# Substitutions in a nanobody modelled against PaaI

The target was the acyl-coenzyme A thioesterase PaaI from Escherichia coli.

Target sequence: SHKAWQNAHAMYENDACAKALGIDIISMDEGFAVVTMTVTAQMLNGHQSCHGGQLFSLADTAFAYACNSQGLAAVASACTIDFLRPGFAGDTLTATAQVRHQGKQTGVYDIEIVNQQQKTVALFRGKSHRIGGTITGEA

Starting nanobody, numbered sequentially along the chain: QVQLVETGGGLVQPGGSLRLSCTASGFFVSLTTMNWVRQAPGKGLEWLSGIRSSGDIGYYADSVKGRFTISRDNAKNTLYLQMNSLQPDDTAVYFCARLVNGDINSPHAYWGQGTQVTVSS

In silico complex, binder last:
Amino acid sequence: SHKAWQNAHAMYENDACAKALGIDIISMDEGFAVVTMTVTAQMLNGHQSCHGGQLFSLADTAFAYACNSQGLAAVASACTIDFLRPGFAGDTLTATAQVRHQGKQTGVYDIEIVNQQQKTVALFRGKSHRIGGTITGEA
Amino acid sequence: QVQLVETGGGLVQPGGSLRLSCTASGFFVSLTTMNWVRQAPGKGLEWLSGIRSSGDIGYYADSVKGRFTISRDNAKNTLYLQMNSLQPDDTAVYFCARLVNGDINSPHAYWGQGTQVTVSS
């Protein structure tokens, strides 16, 4: 939707983390976001696979854009992640965030990370909390 | 709905220049990696250039490096390809595309309809 994209645009402008990780925002709708990241050599752990913290950051980015997509400012209150397959340098990872429930103040979102072969790399569940105010500063 | 519309193609003599434009709607070019790809008559798709969401610096296939420059105007939601020193082998349909990691077959790929560039005396 236009509203979801406007909120994503406003968020991305100052999102130093997403920019540093090379995260692209490729789809937005209410309670929904798709983001991508290419695994770089700088993201690898000592076993030559993508560091779990980098996978967490990718999923958390998808989550953040989805839970703020309606314009009411929200932050993460709790997150869990299951690491199911390794990512490797050169992999293109796609995280898809989908709302499962949105109350007045709290929401629950599921995020799946897949690789370029459409194999699941990680599953993530985020709980959001609306903190008051809006993303764009508009009423 | 994502839409990409290329303009600026046409007939040009060898050694000439053209600037292609690609106006996007349904998303923001500033938030994603954008690409130019071409298809010459009877040939497959050739990736030419990309520009990442996190910067203004383009990257290029060896075949066009030094002659082509990718850029974008985020305020107009428009991608550009400046093509200099054009030769007959540059004759092709030119597409702008939203690709993941330059992958023509990515599941989130969106393509423009293309614009014809013909380099002929």

All structures and binding effects described here were computed rather than measured.

## F28W

The first variant replaced the binder's Phe28, which lay in CDR1 against the target's helical Trp5 and His9, with tryptophan. With F28W, the binder was expected to bind less tightly than the starting design, and Phe28 was kept. Trp28 retained His9 but lost Trp5, suggesting that the larger ring could not fit against both. A new hydrogen bond from binder Asn101 to target Thr38 apparently did not compensate.

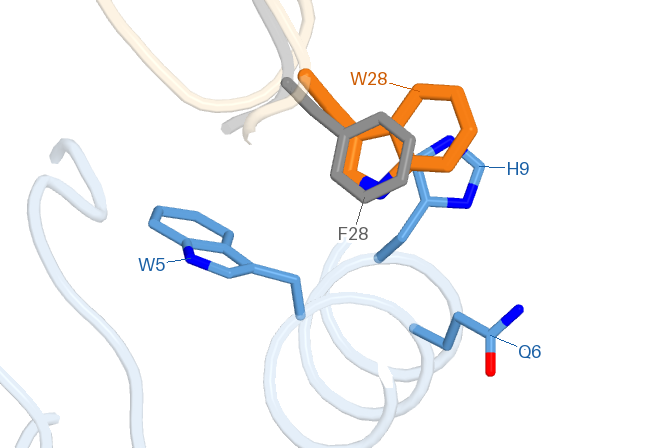
F28W beside target Trp5, Gln6 and His9, with the old side chain in gray, the new one in orange and target residues in blue. The close-ups each come from a single predicted structure, whose polar contacts are dashed; the discussion ignores those that don't recur across predictions.

## N101G

Asn101, in CDR3, rested against the target's strand residue Thr92 and hydrogen-bonded to it. One would expect the N101G variant to bind more tightly than the starting design, and it became the best design so far. Gly101 only grazed Thr92, so the contacts did not explain the gain. Glycine may have relieved loop strain or avoided the cost of stripping water from a polar side chain.

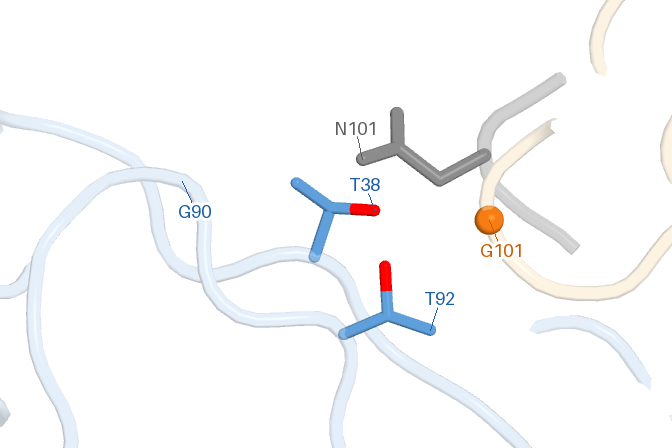
N101G with target Thr38, Gly90 and Thr92.

## T33S

Thr33, in CDR1, hydrogen-bonded to the target's strand residue Asp24 through both backbone and side chain. The T33S variant showed essentially unchanged predicted binding, and Thr33 stayed. Serine made both bonds, which implied that threonine's methyl group contributed little.

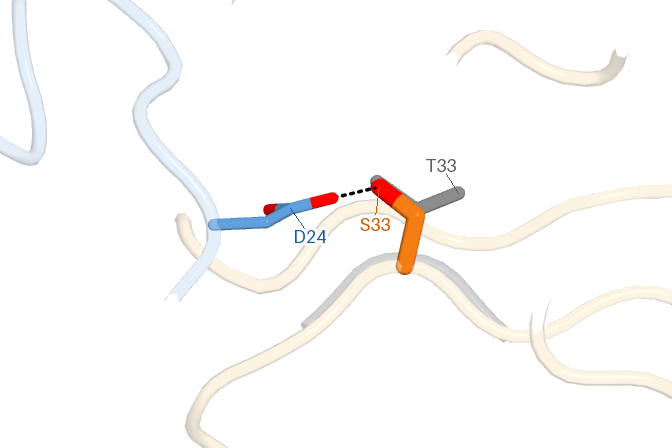
T33S with target Asp24.

## F28L

Leucine next replaced the binder's Phe28 ring against target Trp5 and His9. With F28L, weaker binding was expected, and the substitution was not kept. Leu28 still reached both residues, while binder Ser53 lost its packing against target Tyr12 and gained a hydrogen bond to the Ile23 backbone. Together with F28W, this suggested that the helix suited a flat aromatic ring of phenylalanine's size.

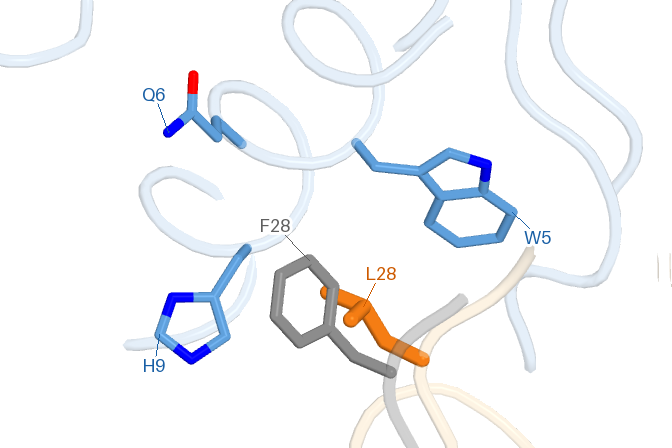
F28L with target Trp5, Gln6 and His9.

## G26V

Gly26, in CDR1, formed a hydrogen bond from its backbone to target Trp5. One would expect the G26V variant to bind more tightly than the best design so far, and it was carried forward. Val26 lost that bond and only brushed Trp5. The contacts offered little explanation, although a branched residue in place of flexible glycine may have steadied the loop.

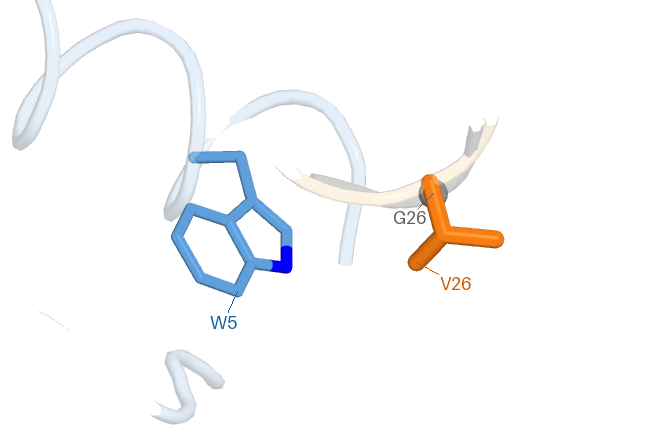
G26V with target Trp5.

## S30L and R98L

Ser30, in CDR1, lightly touched target His9 and Tyr12, while Arg98, in CDR3, lay against target Ile26 and hydrogen-bonded to its backbone. The S30L/R98L variant showed greatly reduced predicted binding and was set aside. It could not be placed reliably on the target. Leucine cannot donate arginine's side-chain hydrogen bond, and added bulk at position 30 might crowd the helix, but neither effect was isolated.

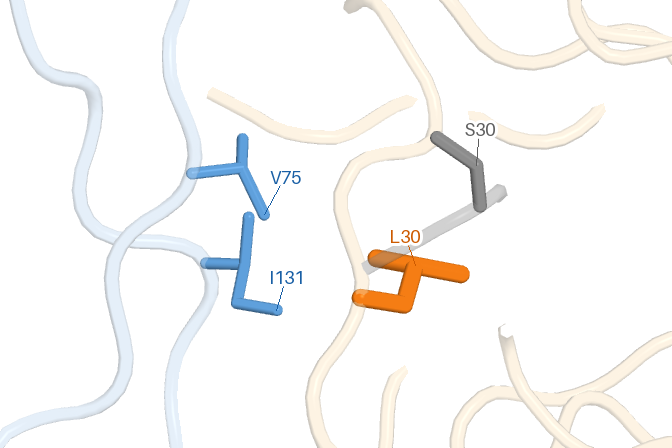
S30L with target Val75 and Ile131, the previous binder superimposed on the new pose.

## T33H and S53I

The binder's Thr33 and its CDR2 residue Ser53 both hydrogen-bonded to target Asp24, and Ser53 also bonded to and leaned on Tyr12. With T33H and S53I, the binder was expected to bind far less tightly, and neither was retained. No dependable binding arrangement emerged. Replacing two small hydroxyl-bearing residues with larger ones plausibly disrupted the fit around Asp24, though either substitution could have dominated.

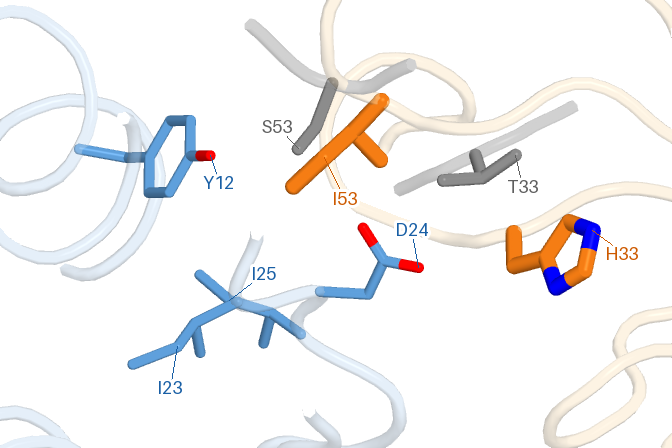
T33H and S53I with target Tyr12, Ile23, Asp24 and Ile25.

## L31V and S53H

Leu31, in CDR1, nestled among target Trp5, Ala8, His9, Tyr12 and Ile25 and shared a backbone hydrogen bond with Ile25. Binder Ser53 bridged target Tyr12 and Asp24. One would expect the L31V/S53H variant to bind about as tightly as the best design so far, which remained in place.

The shorter Val31 lost Trp5 and Ala8 but kept the other interactions, and His53 reproduced serine's contacts. Binder Ser30 gained a hydrogen bond to target His9, while binder Ser54 parted from target Lys19. Gains and losses may have cancelled.

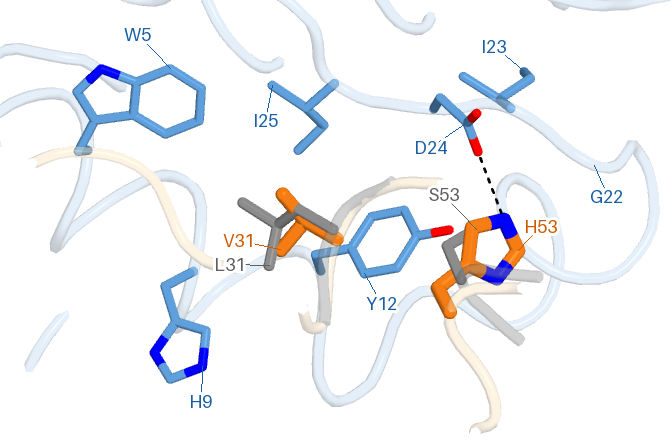
L31V and S53H with target Trp5, His9, Tyr12, Asp24 and Ile25.

## T33I

Isoleucine replaced the binder's Thr33, which made backbone and side-chain hydrogen bonds to target Asp24. The T33I variant showed reduced predicted binding and was dropped. Ile33 pressed against Asp24 without either bond, although binder Val26 gained contacts with target His2, and binder Thr32 exchanged its Asp24 contact for a hydrogen bond to the Ile25 backbone. Since serine was tolerated, the likely cost lay in covering a carboxylate with a hydrocarbon instead of offering it a hydroxyl.

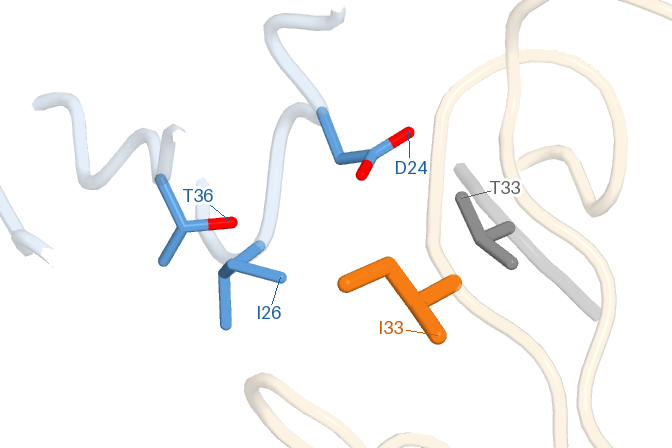
T33I with target Asp24, Ile26 and Thr36.

## F28S and V100L

Binder Phe28 now touched target Trp5, Gln6 and His9, and Val100, in CDR3, sat on the target's strand residues Ile26 and Thr36. With F28S and V100L, much weaker binding was expected, and the pair was discarded. The binder's position on the target was uncertain. Loss of the ring would fit the earlier sensitivity of position 28, but the larger Leu100 may also have contributed.

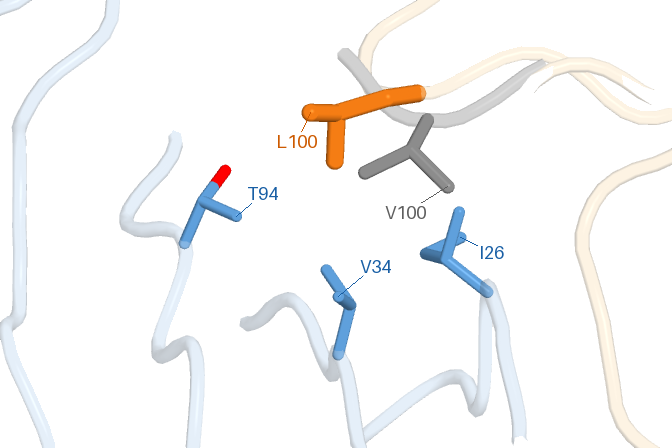
V100L with target Ile26, Val34 and Thr94, the previous binder overlaid on the new pose.

## T33S

Serine again replaced the binder's Thr33, the hydrogen-bonding partner of target Asp24, this time with Val26 present. One would expect this variant to bind about as tightly as the best design so far, and threonine was retained. Both bonds persisted, again pointing to the hydroxyl as the useful feature. Binder Ser53 also bonded to the target's Ile23 backbone and binder His108 reached target Val34, without evident benefit.

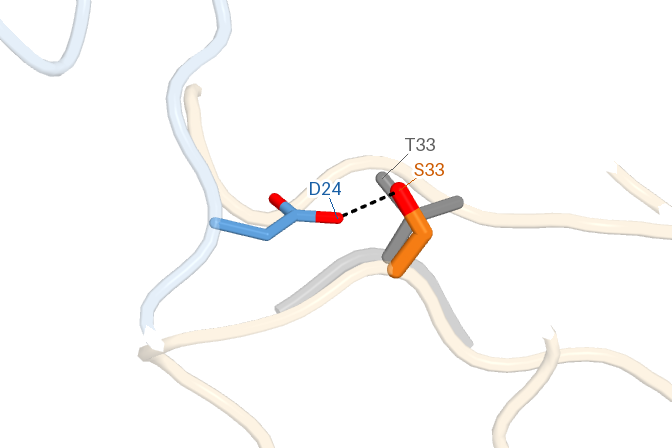
T33S beside target Asp24.

## G101T

The binder's Gly101 made only glancing contact with target Thr92. The G101T variant showed reduced computed binding, so glycine stayed. Thr101 hydrogen-bonded to Thr92, binder Val100 also reached that residue, and binder Arg52 and Ser53 gained bonds to the target backbone. However, binder Thr32 and Ser53 lost their packing against Asp24 and Tyr12, respectively. As with asparagine, bonding to Thr92 seemed not to repay the cost of accommodating a side chain here.

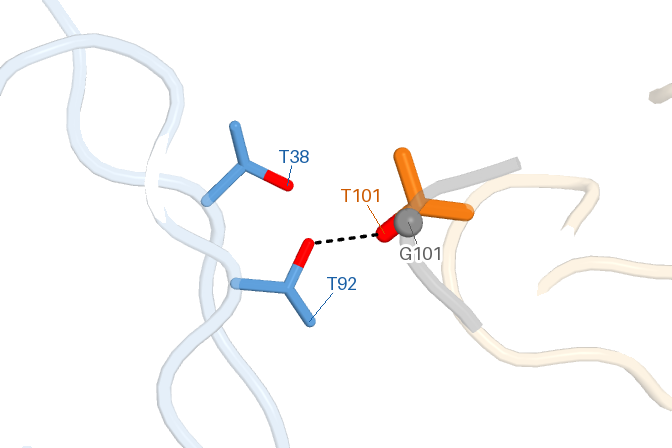
G101T with target Thr38 and Thr92.

## S53A and D56G

In CDR2, Ser53 lay against target Tyr12 and hydrogen-bonded to it and Asp24, whereas Asp56 had no lasting target contact. With S53A and D56G, the binder was expected to bind more tightly, and both were carried forward. Ala53 kept only the packing against Tyr12, and Gly56 made no consistent contact. Serine's bonds therefore appeared dispensable, but the gain could have come from alanine, from altered charge or flexibility at position 56, or from both.

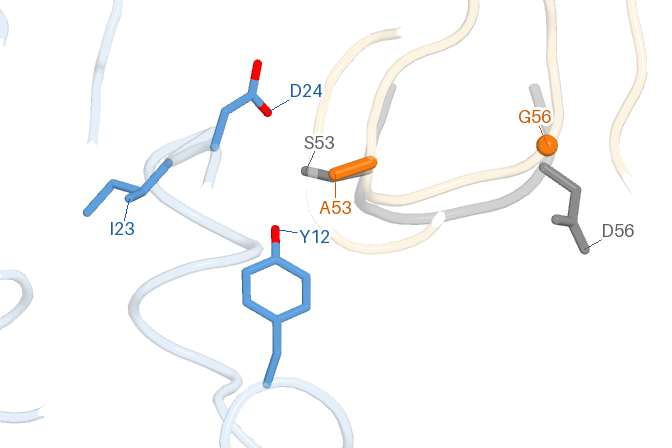
S53A and D56G with target Tyr12, Ile23 and Asp24.

## V26G and A53S

The binder's Val26, by now resting on target Trp5, and Ala53, against target Tyr12, were returned to their starting identities. One would expect the V26G/A53S variant to bind more weakly than the best design so far, and it was not adopted. The original hydrogen bonds returned at both positions, and binder Phe28 gained contact with target Gln6. Losing valine, which had helped on its own, might account for the decline, leaving alanine's contribution unresolved.

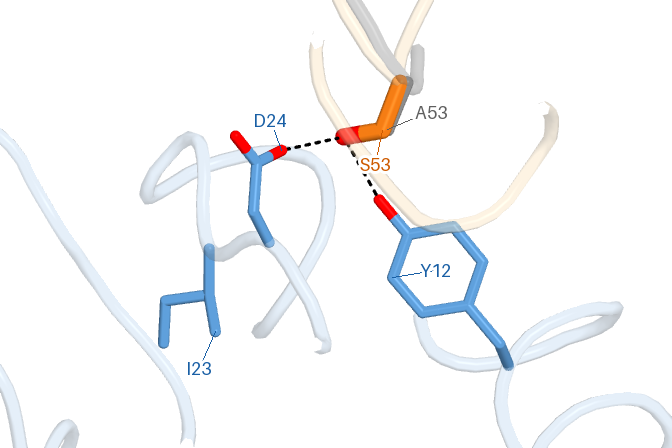
A53S with target Tyr12, Ile23 and Asp24.

## F27V and H108L

Phe27, in CDR1, lay against target Trp5, and His108, in CDR3, against target Ile26. The F27V/H108L variant showed sharply reduced predicted binding and was rejected. Val27 touched His9 instead of Trp5, while Leu108 kept Ile26. Binder Val2 and Val26 picked up target Trp5 and His2, respectively, but binder Phe28 lost His9 and Val100 lost Thr36. This suggested a shifted interface, which could not be assigned to either substitution alone.

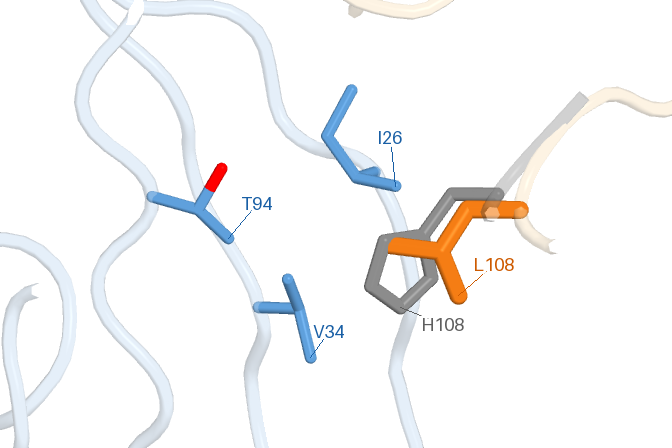
H108L with target Ile26, Val34 and Thr94.

## V29I and G55D

Neither Val29, in CDR1, nor Gly55, in CDR2, touched the target consistently. With V29I and G55D, the binder was expected to bind slightly more tightly, and both were kept. The new residues likewise made no stable contact, while binder Phe28 gained target Gln6 and binder Val26 lost Trp5. The contacts did not clearly explain this small effect, which may have been indirect.

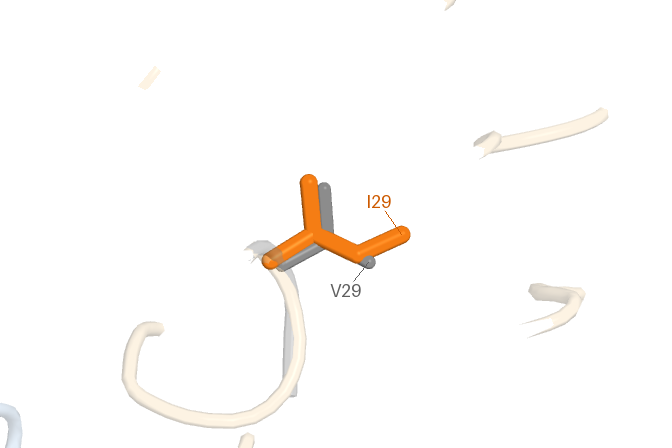
V29I, with no target residue near enough to be drawn.

## The final design and the target's preferences

The best design overall combined G26V, V29I, S53A, G55D, D56G and N101G. It was predicted to bind far more tightly than the starting design, with a confidently modelled interface.

Final sequence: QVQLVETGGGLVQPGGSLRLSCTASVFFISLTTMNWVRQAPGKGLEWLSGIRASDGIGYYADSVKGRFTISRDNAKNTLYLQMNSLQPDDTAVYFCARLVGGDINSPHAYWGQGTQVTVSS

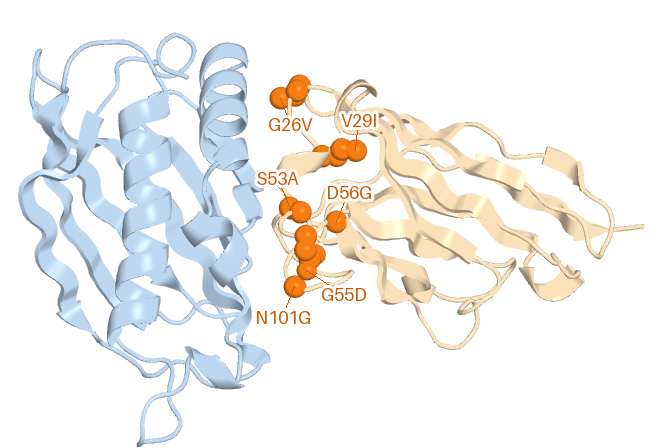
The final complex, with the target in pale blue, the binder in pale orange and side chains that differ from the start as orange spheres.

Against the target's helix, the predictions favored a hydrophobic CDR1, with Phe27 and Phe28 on Trp5 and Leu31 reaching from the helix to Ile25. Phenylalanine outperformed both tryptophan and leucine at binder position 28. Target Asp24 was best served by a small hydroxyl-bearing residue, threonine or serine, at binder position 33. The binder's Arg98, Val100 and His108 surrounded target Ile26, although each was changed only as part of a pair.

The predictions also favored valine over glycine at binder position 26 and glycine at 101, while position 53 accommodated alanine, serine or histidine against target Tyr12. They argued against removing the CDR1 aromatic rings, making position 33 hydrophobic, or assuming that an added hydrogen bond would improve a design.